The target is a CAAX protease from Sanguibacter: MPVLSRAQIQVAIADERFAPYLAACGNDDAAAFTLYRWNLLVASTIQEVLGLFEVALRNAIDPHVGAWQLTAPPAGGRTYGRNWLAEPHPLLSNSQGARRFAALKDNVDKAIRGKGRAPTHGDFVAQTTLGTWRYLLPPASGNVSFTQRLWDSNVKDAFPHLRRNHGALTFGVNRILRLRNRIAHYEPVLDTTKIFDDTLAMRRVLNDIDPDLKPWFDRQSRVAWAIAQRP

The starting design is an 85-residue minibinder: MDLLDIMESKSAIMLENGITNMTEEEINKTVEEQAEKYAKIIRSALDSGNDGDMSEEEKEELVEDKKTFFEALFQGIAEKLLREA

Predicted starting complex, target first:
């Protein structure tokens, strides 16, 4: 691997972004850059498992929200069908924010531009982010909300193997969302114990959905291997 | 339990035990034995701690989850040491 000079490092990487690596390495530039490269590897492997996790989570929750909407009372002089992302019931849009659904529709329109077909529900699901699914879960604390009622009536059935309080589930998904946001903003992931705990949180949520997802997740994950490569 | 300290300790132990001279099967056995050692430490901590209403089944599941991660971690350490040898 080529050795970069301090000047090359400063051109390529903003000082604020590089500072944590310098601090961890006692201001040794070469060691700090090696640690920075390692952190890129770790972040990449976390992104792989975040993708697996997000797809599994959304596929688990989506049909139960659709089923709720099929039976939701009429509102605004109409009934609502199972395509809850494209045409959310007012209870959902009030709970989640109408702007989030509007932004999603814009992203779907961009993604299918030029394909010569109408968007499907699957097109909408594909454009969601982890936050979409996190905020459909009830709060980790507190008892009165639309999402708590949605959980009680429908969304809990996405997690048939959940044996602990649903607040623990929401807390786990929330810590994973914070990790995903950190990765998306290219922030350092230097706390290996936290990465370890976050990976376990993913496995436990997957187990709450279906225990067979754990060995599937383990076969795909390179996170532990990447942590082991730390210089 | 500090993961970096665990990693440094295991790296040193593997080098001291001559991992560069081991067969793949010997390495795999070493990795499993080390992960089991940490699984036992974790189980002992759970049994002695106040973990609320954690059932025996929950403790067993948590220990097995952590053991699985440690096996992958220690295998990665062994691979790194072999590469650097």
């Amino acid at each position: 691997m080529p050795v970069l000079s301090r000047a090359q490092i400063q051109v390529a990487i903003a000082d604020e972004r590089f500072a944590p690596y310098l601090a961890a390495c006692g201001n040794d530039d070469a060691a700090a850059f090696t640690l920075y490269r390692w952190n890129l590897l770790v972040a990449s492997t976390i992104q792989e498992v975040l993708g697996l996790f997000e797809v599994a989570l959304r596929n688990a929750i989506d049909p139960h929200v659709g089923a709720w909407q099929l039976t939701a009372p009429p509102a605004g002089g109409r009934t609502y069908g199972r395509n809850w992302l494209a045409e959310p019931h007012p209870l959902l849009s009030n709970s989640q924010g109408a702007r989030r659904f509007a932004a999603l529709k814009d992203n779907v329109d961009k993604a299918i531009r030029g394909k010569g077909r109408a968007p499907t529900h699957g097109d909408f699901v594909a454009q969601t982010t982890l936050g979409t699914w996190r905020y459909l879960l009830p709060p980790a604390s507190g008892n009165v909300s639309f999402t708590q009622r949605l959980w009680d009536s429908n969304v809990k059935d996405a997690f048939p193997h959940l044996r602990r309080n649903h607040g623990a589930l929401t807390f786990g998904v929330n810590r994973i969302l914070r990790l995903r946001n950190r990765i998306a903003h290219y922030e350092p992931v230097l706390d290996t114990t936290k990465i370890f705990d976050d990976t376990l949180a993913m496995r436990r949520v997957l187990n709450d959905i279906d225990p067979d997802l754990k060995p599937w997740f383990d076969r795909q994950s390179r996170v532990a291997w990447a942590i082991a490569q730390r210089p | 339990m500090d993961l970096l300290d665990i990693m440094e300790s295991k790296s040193a132990i593997m080098l001291e035990n001559g991992i560069t001279n081991m067969t793949e099967e010997e390495i795999n056995k070493t990795v499993e034995e080390q992960a089991e050692k940490y699984a036992k430490i974790i189980r002992s901590a759970l049994d002695s701690g106040n973990d609320g209403d954690m059932s025996e089944e929950e403790k067993e599941e948590l220990v097995e989850d952590k053991k699985t991660f440690f096996e992958a971690l220690f295998q990665g350490i062994a691979e790194k040491l072999l590469r650097e040898a």

Every structure and binding outcome below is a computed prediction, not a measurement.

## Mutant 1: K66W

K66W seems to hurt predicted binding badly. Lys66, on the binder's third helix, lies against target Phe196 and Leu200 (all residues numbered above 85 are the target's). Tryptophan keeps only Phe196, and although binder Phe69 gains Ile227, binder Leu3 loses its backbone hydrogen bond to Thr193. The bulky ring may shift how the binder sits. The starting design remains the parent.

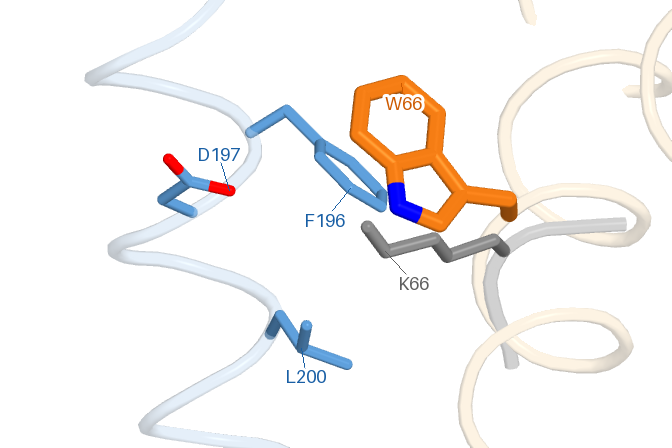
K66W, with the old side chain gray, the new one orange, and target Phe196, Asp197 and Leu200 blue. Throughout, dashed lines are the polar contacts of just the one model drawn; the text counts only contacts that most of the models share.

## Mutant 2: E61F, F69Y, K80L

The predicted outcome is a large loss of affinity. In the parent, Glu61 grazes target Asn207, Phe69 rests on Phe196 and Ala224, and Lys80 lies along Gln229. The mutant cannot be placed reliably on the target, so its contacts offer no explanation.

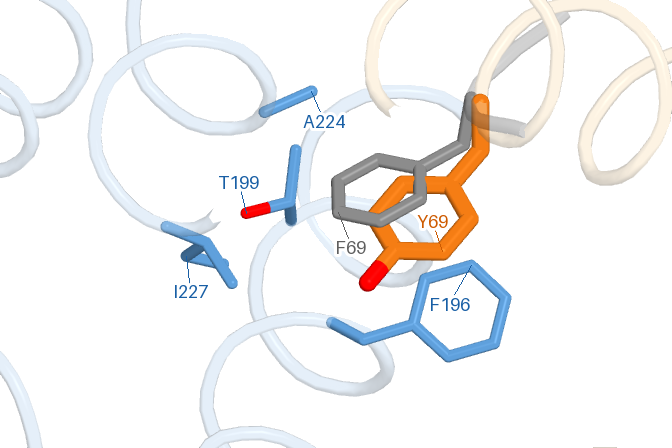
F69Y superimposed on the parent's pose, near target Phe196, Ala224 and Ile227.

## Mutant 3: L4Y, D65E, T68E

Carrying these mutations, the binder is expected to be much weaker than the parent. Tyr4 keeps target Arg230 but loses Thr192. The longer Glu65 trades salt bridges with Arg203 and Lys214 for one with Arg204. Position 68, previously marginal, now pairs with Arg203 but brings negative charge near Asp218. Repulsion may contribute, though no mutation is tested alone.

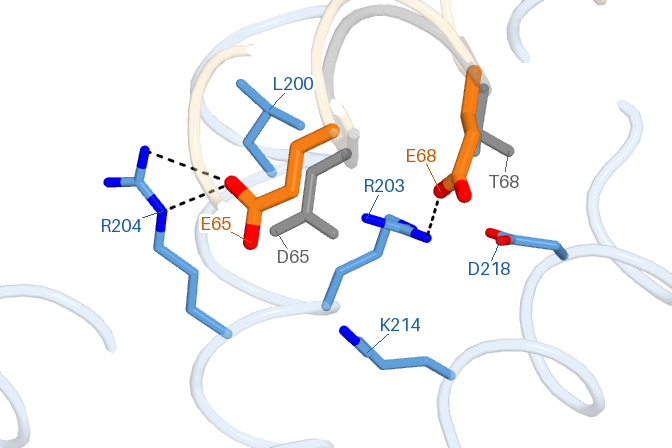
D65E and T68E among target Arg203, Arg204, Lys214 and Asp218.

## Mutant 4: K80Q

With K80Q in place, the binder falls far short of the parent in predicted binding. Lys80 touches target Gln229, whereas the glutamine mutant has no dependable bound structure. Lysine's length or charge may matter, but that contact hardly explains so large an effect.

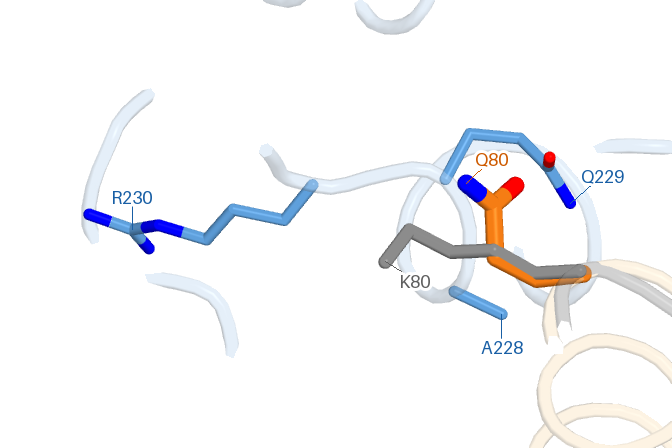
K80Q beside target Ala228, Gln229 and Arg230.

## Mutant 5: M1H

For M1H, computed binding is essentially unchanged. Met1 only brushes target Thr193 and histidine makes no lasting contact, so little appears to be at stake. The mutation is not kept.

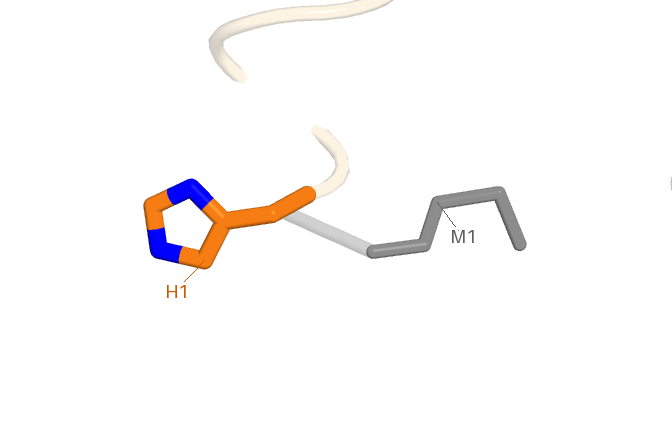
M1H, with no target residue near enough to draw.

## Mutant 6: I19V, T23S, F69R

Together, these mutations yield a far looser binder in the prediction. Binder loop residues Ile19 and Thr23 have no stable target contact, while Phe69 covers Phe196 and Ala224. A charge on that nonpolar patch is a plausible cause, but it is not isolated and the mutant's placement is uncertain.

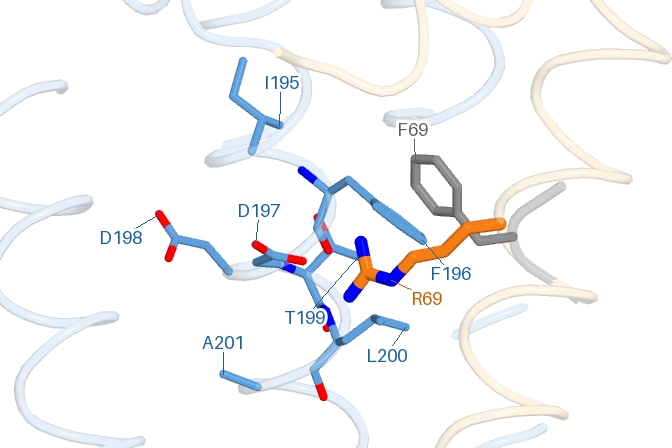
F69R superimposed on the parent's pose, near target Phe196, Thr199 and Leu200.

## Mutant 7: K66H

K66H seems to help predicted binding. Like tryptophan, histidine keeps target Phe196, gives up Leu200 and lets binder Phe69 reach Ile227. This time, however, the backbone hydrogen bond from binder Leu3 to Thr193 survives. The comparison suggests that a compact ring fits where a large one disturbs the interface. This mutant becomes the parent.

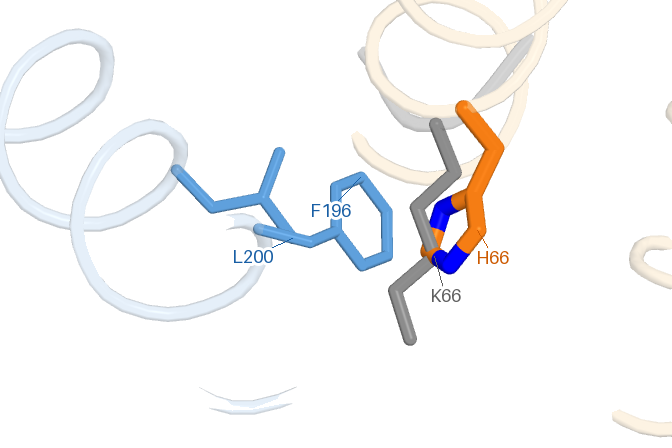
K66H beside target Phe196 and Leu200.

## Mutant 8: L3Q, E61N, D65S

The prediction is a steep drop in affinity. Gln3 loses leucine's hold on target Thr192 and Thr193. Asn61 gives up a salt bridge to Arg163, and Ser65 replaces bridges to Arg203 and Lys214 with a hydrogen bond to Arg203. Binder Glu57 and Glu64 form new bridges, apparently too little to offset the combined loss of charge and packing.

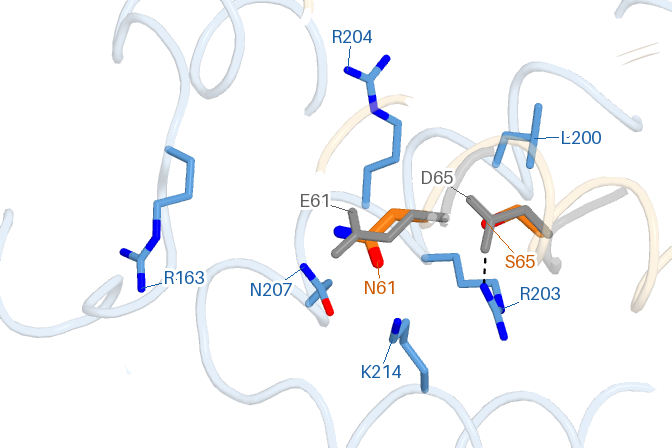
D65S and E61N among target Arg163, Arg203, Asn207 and Lys214.

## Mutant 9: D2N, S9N, F69M

Carrying this set, the binder is predicted to bind about as well as the parent. Position 2 still skims target Thr193, and position 9 stays out of contact. Met69 keeps Phe196 but exchanges Ala224 and Ile227 for Thr199, Leu200 and Arg203. Elsewhere, binder Asp51 gains a salt bridge to Arg164 while His66 leaves Phe196. Gains and losses may cancel, and the parent stays.

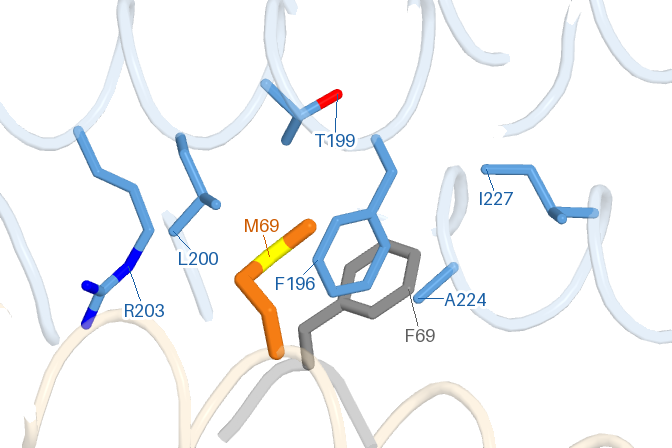
F69M with target Phe196, Thr199, Leu200, Arg203, Ala224 and Ile227.

## Mutant 10: M7R

With M7R in place, the modelled binder greatly underperforms the parent. Met7, on the first helix, nestles against target Ile227 and Ala228. Arginine instead hydrogen-bonds to the Arg230 backbone. Binder Leu73 and Ile77 also lose Ala224 and Ala228, and Leu3 loses its bond to Thr193, suggesting that the disturbance spreads in this parent.

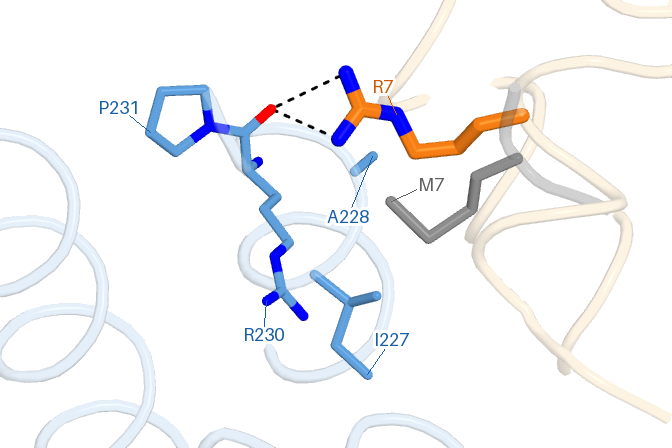
M7R near target Ile227, Ala228, Arg230 and Pro231.

## Mutant 11: A12P

For A12P, computed binding is weaker than the parent's. Neither residue steadily contacts the target, yet binder Phe69 loses Ile227 and Leu73 loses Ala224. Proline cannot donate a helical backbone hydrogen bond, so it probably acts indirectly by distorting the first helix.

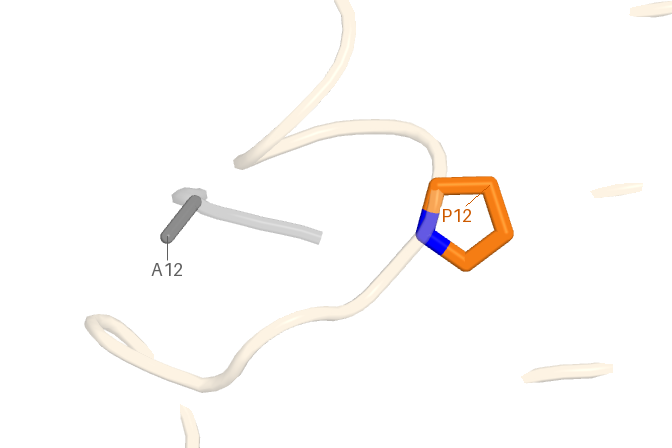
A12P, with the parent laid onto the mutant's pose and no target residue close enough to show.

## Mutant 12: F69P

F69P is predicted to yield a much looser binder. Proline keeps target Phe196 and swaps Ala224 and Ile227 for Leu200 and Arg203, while binder Asp65 loses its salt bridge to Arg203. Methionine makes a similar swap in mutant 9 without evident harm, which points to strain in the third helix.

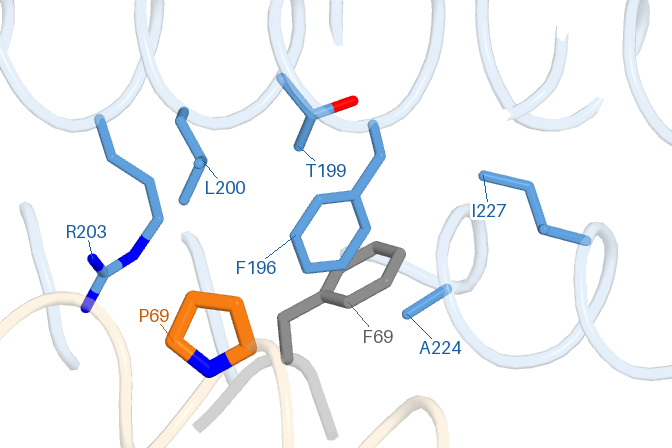
F69P with target Phe196, Leu200, Arg203, Ala224 and Ile227.

## Mutant 13: F69I, F70W, K80D

This combination seems to damage predicted binding severely. In the parent, Phe69 meets target Phe196, Ala224 and Ile227, Phe70 grazes Phe196, and Lys80 touches Gln229. No trustworthy complex emerges for the mutant. Losing Lys80 is a suspect, given K80Q, but the effects cannot be separated.

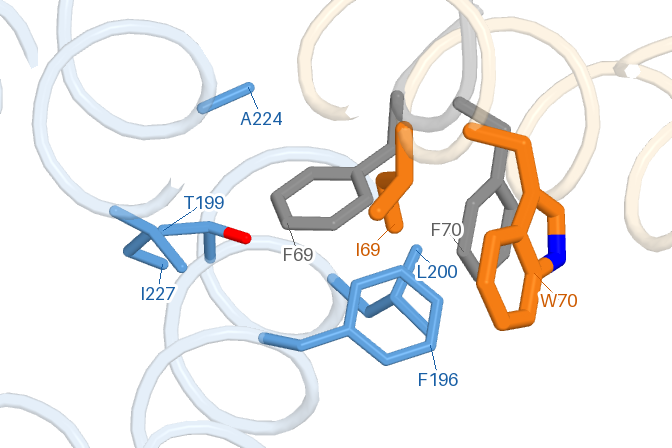
F69I and F70W superimposed on the parent's pose, near target Phe196, Leu200 and Ile227.

## Mutant 14: L3I, K10V, F69M

The predicted outcome is a gain of affinity. Ile3 keeps leucine's contacts and adds packing against target Thr193 and Phe196. Position 10 has no stable contact before or after. Met69 again turns toward Thr199, Leu200 and Arg203, while binder His66 moves from Phe196 to Leu200 and Asp51 pairs with Arg164. Since F69M also occurs in the neutral mutant 9, the extra nonpolar contact at Ile3 is a plausible but unproven contributor. All three mutations pass into the new parent.

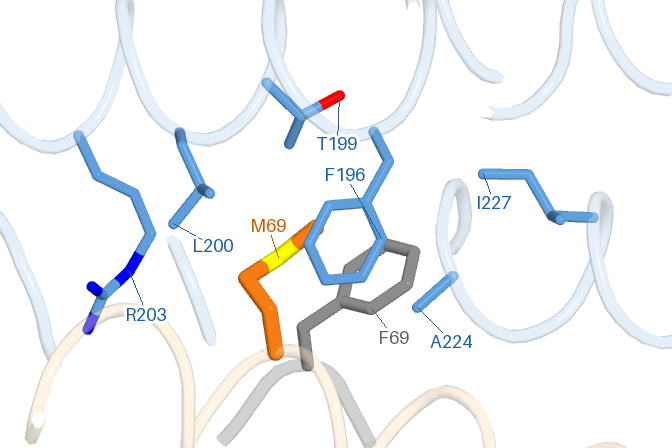
F69M beside target Phe196, Thr199, Leu200 and Arg203.

## Mutant 15: M7R, E32K, V63A

Carrying these mutations, the binder is expected to roughly match the parent. Binder positions 32 and 63 form no persistent target contacts. Arg7 again leaves Ile227 for Arg230, but now retains Ala228 and hydrogen-bonds to its backbone too. Binder Lys80 loses its bond to Arg230, yet Leu73 keeps Ala224. This preserved packing may explain the contrast with mutant 10, whether it stems from the new parent or the accompanying mutations. The parent is retained.

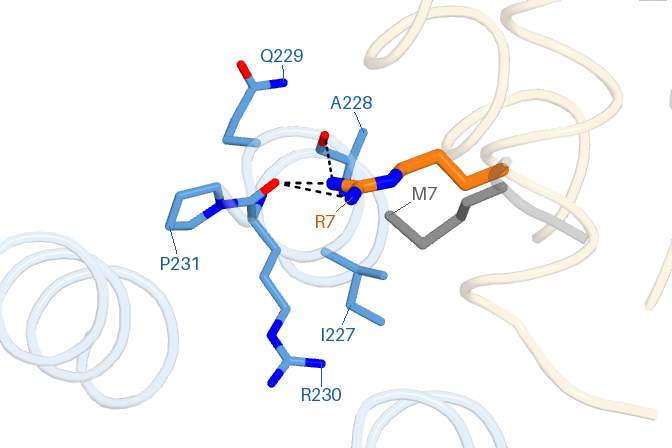
M7R near target Ile227, Ala228, Gln229 and Arg230.

## The resulting design

The best design carries L3I, K10V, K66H and F69M, and is predicted to bind far better than the start, with a confidently modelled interface: MDILDIMESVSAIMLENGITNMTEEEINKTVEEQAEKYAKIIRSALDSGNDGDMSEEEKEELVEDHKTMFEALFQGIAEKLLREA

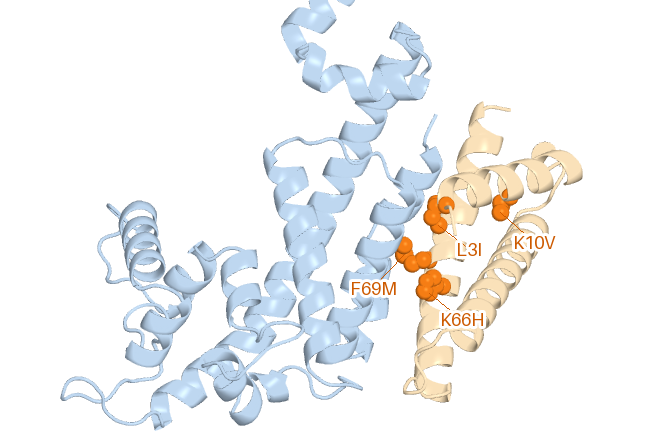
The final complex, with the target pale blue, the binder pale orange and the mutated side chains as orange spheres.

The predictions favor a nonpolar center over target Phe196, Leu200, Ala224, Ile227 and Ala228, supplied by binder Ile3, Met7, Phe70, Leu73 and methionine or phenylalanine at 69. At position 66 they prefer compact histidine to lysine, and especially to tryptophan. Alongside, acidic binder residues at 51, 58, 61 and 65 complement target Arg163, Arg164, Arg203 and Lys214, while binder Lys80 is best kept against Gln229.

They disfavor proline at helical positions 12 and 69, and tolerate arginine at 7 only in some backgrounds. On the weaker evidence of combined mutations, they also discourage glutamine at 3, tyrosine or arginine at 69, replacing Asp65, and placing an acid near target Asp218.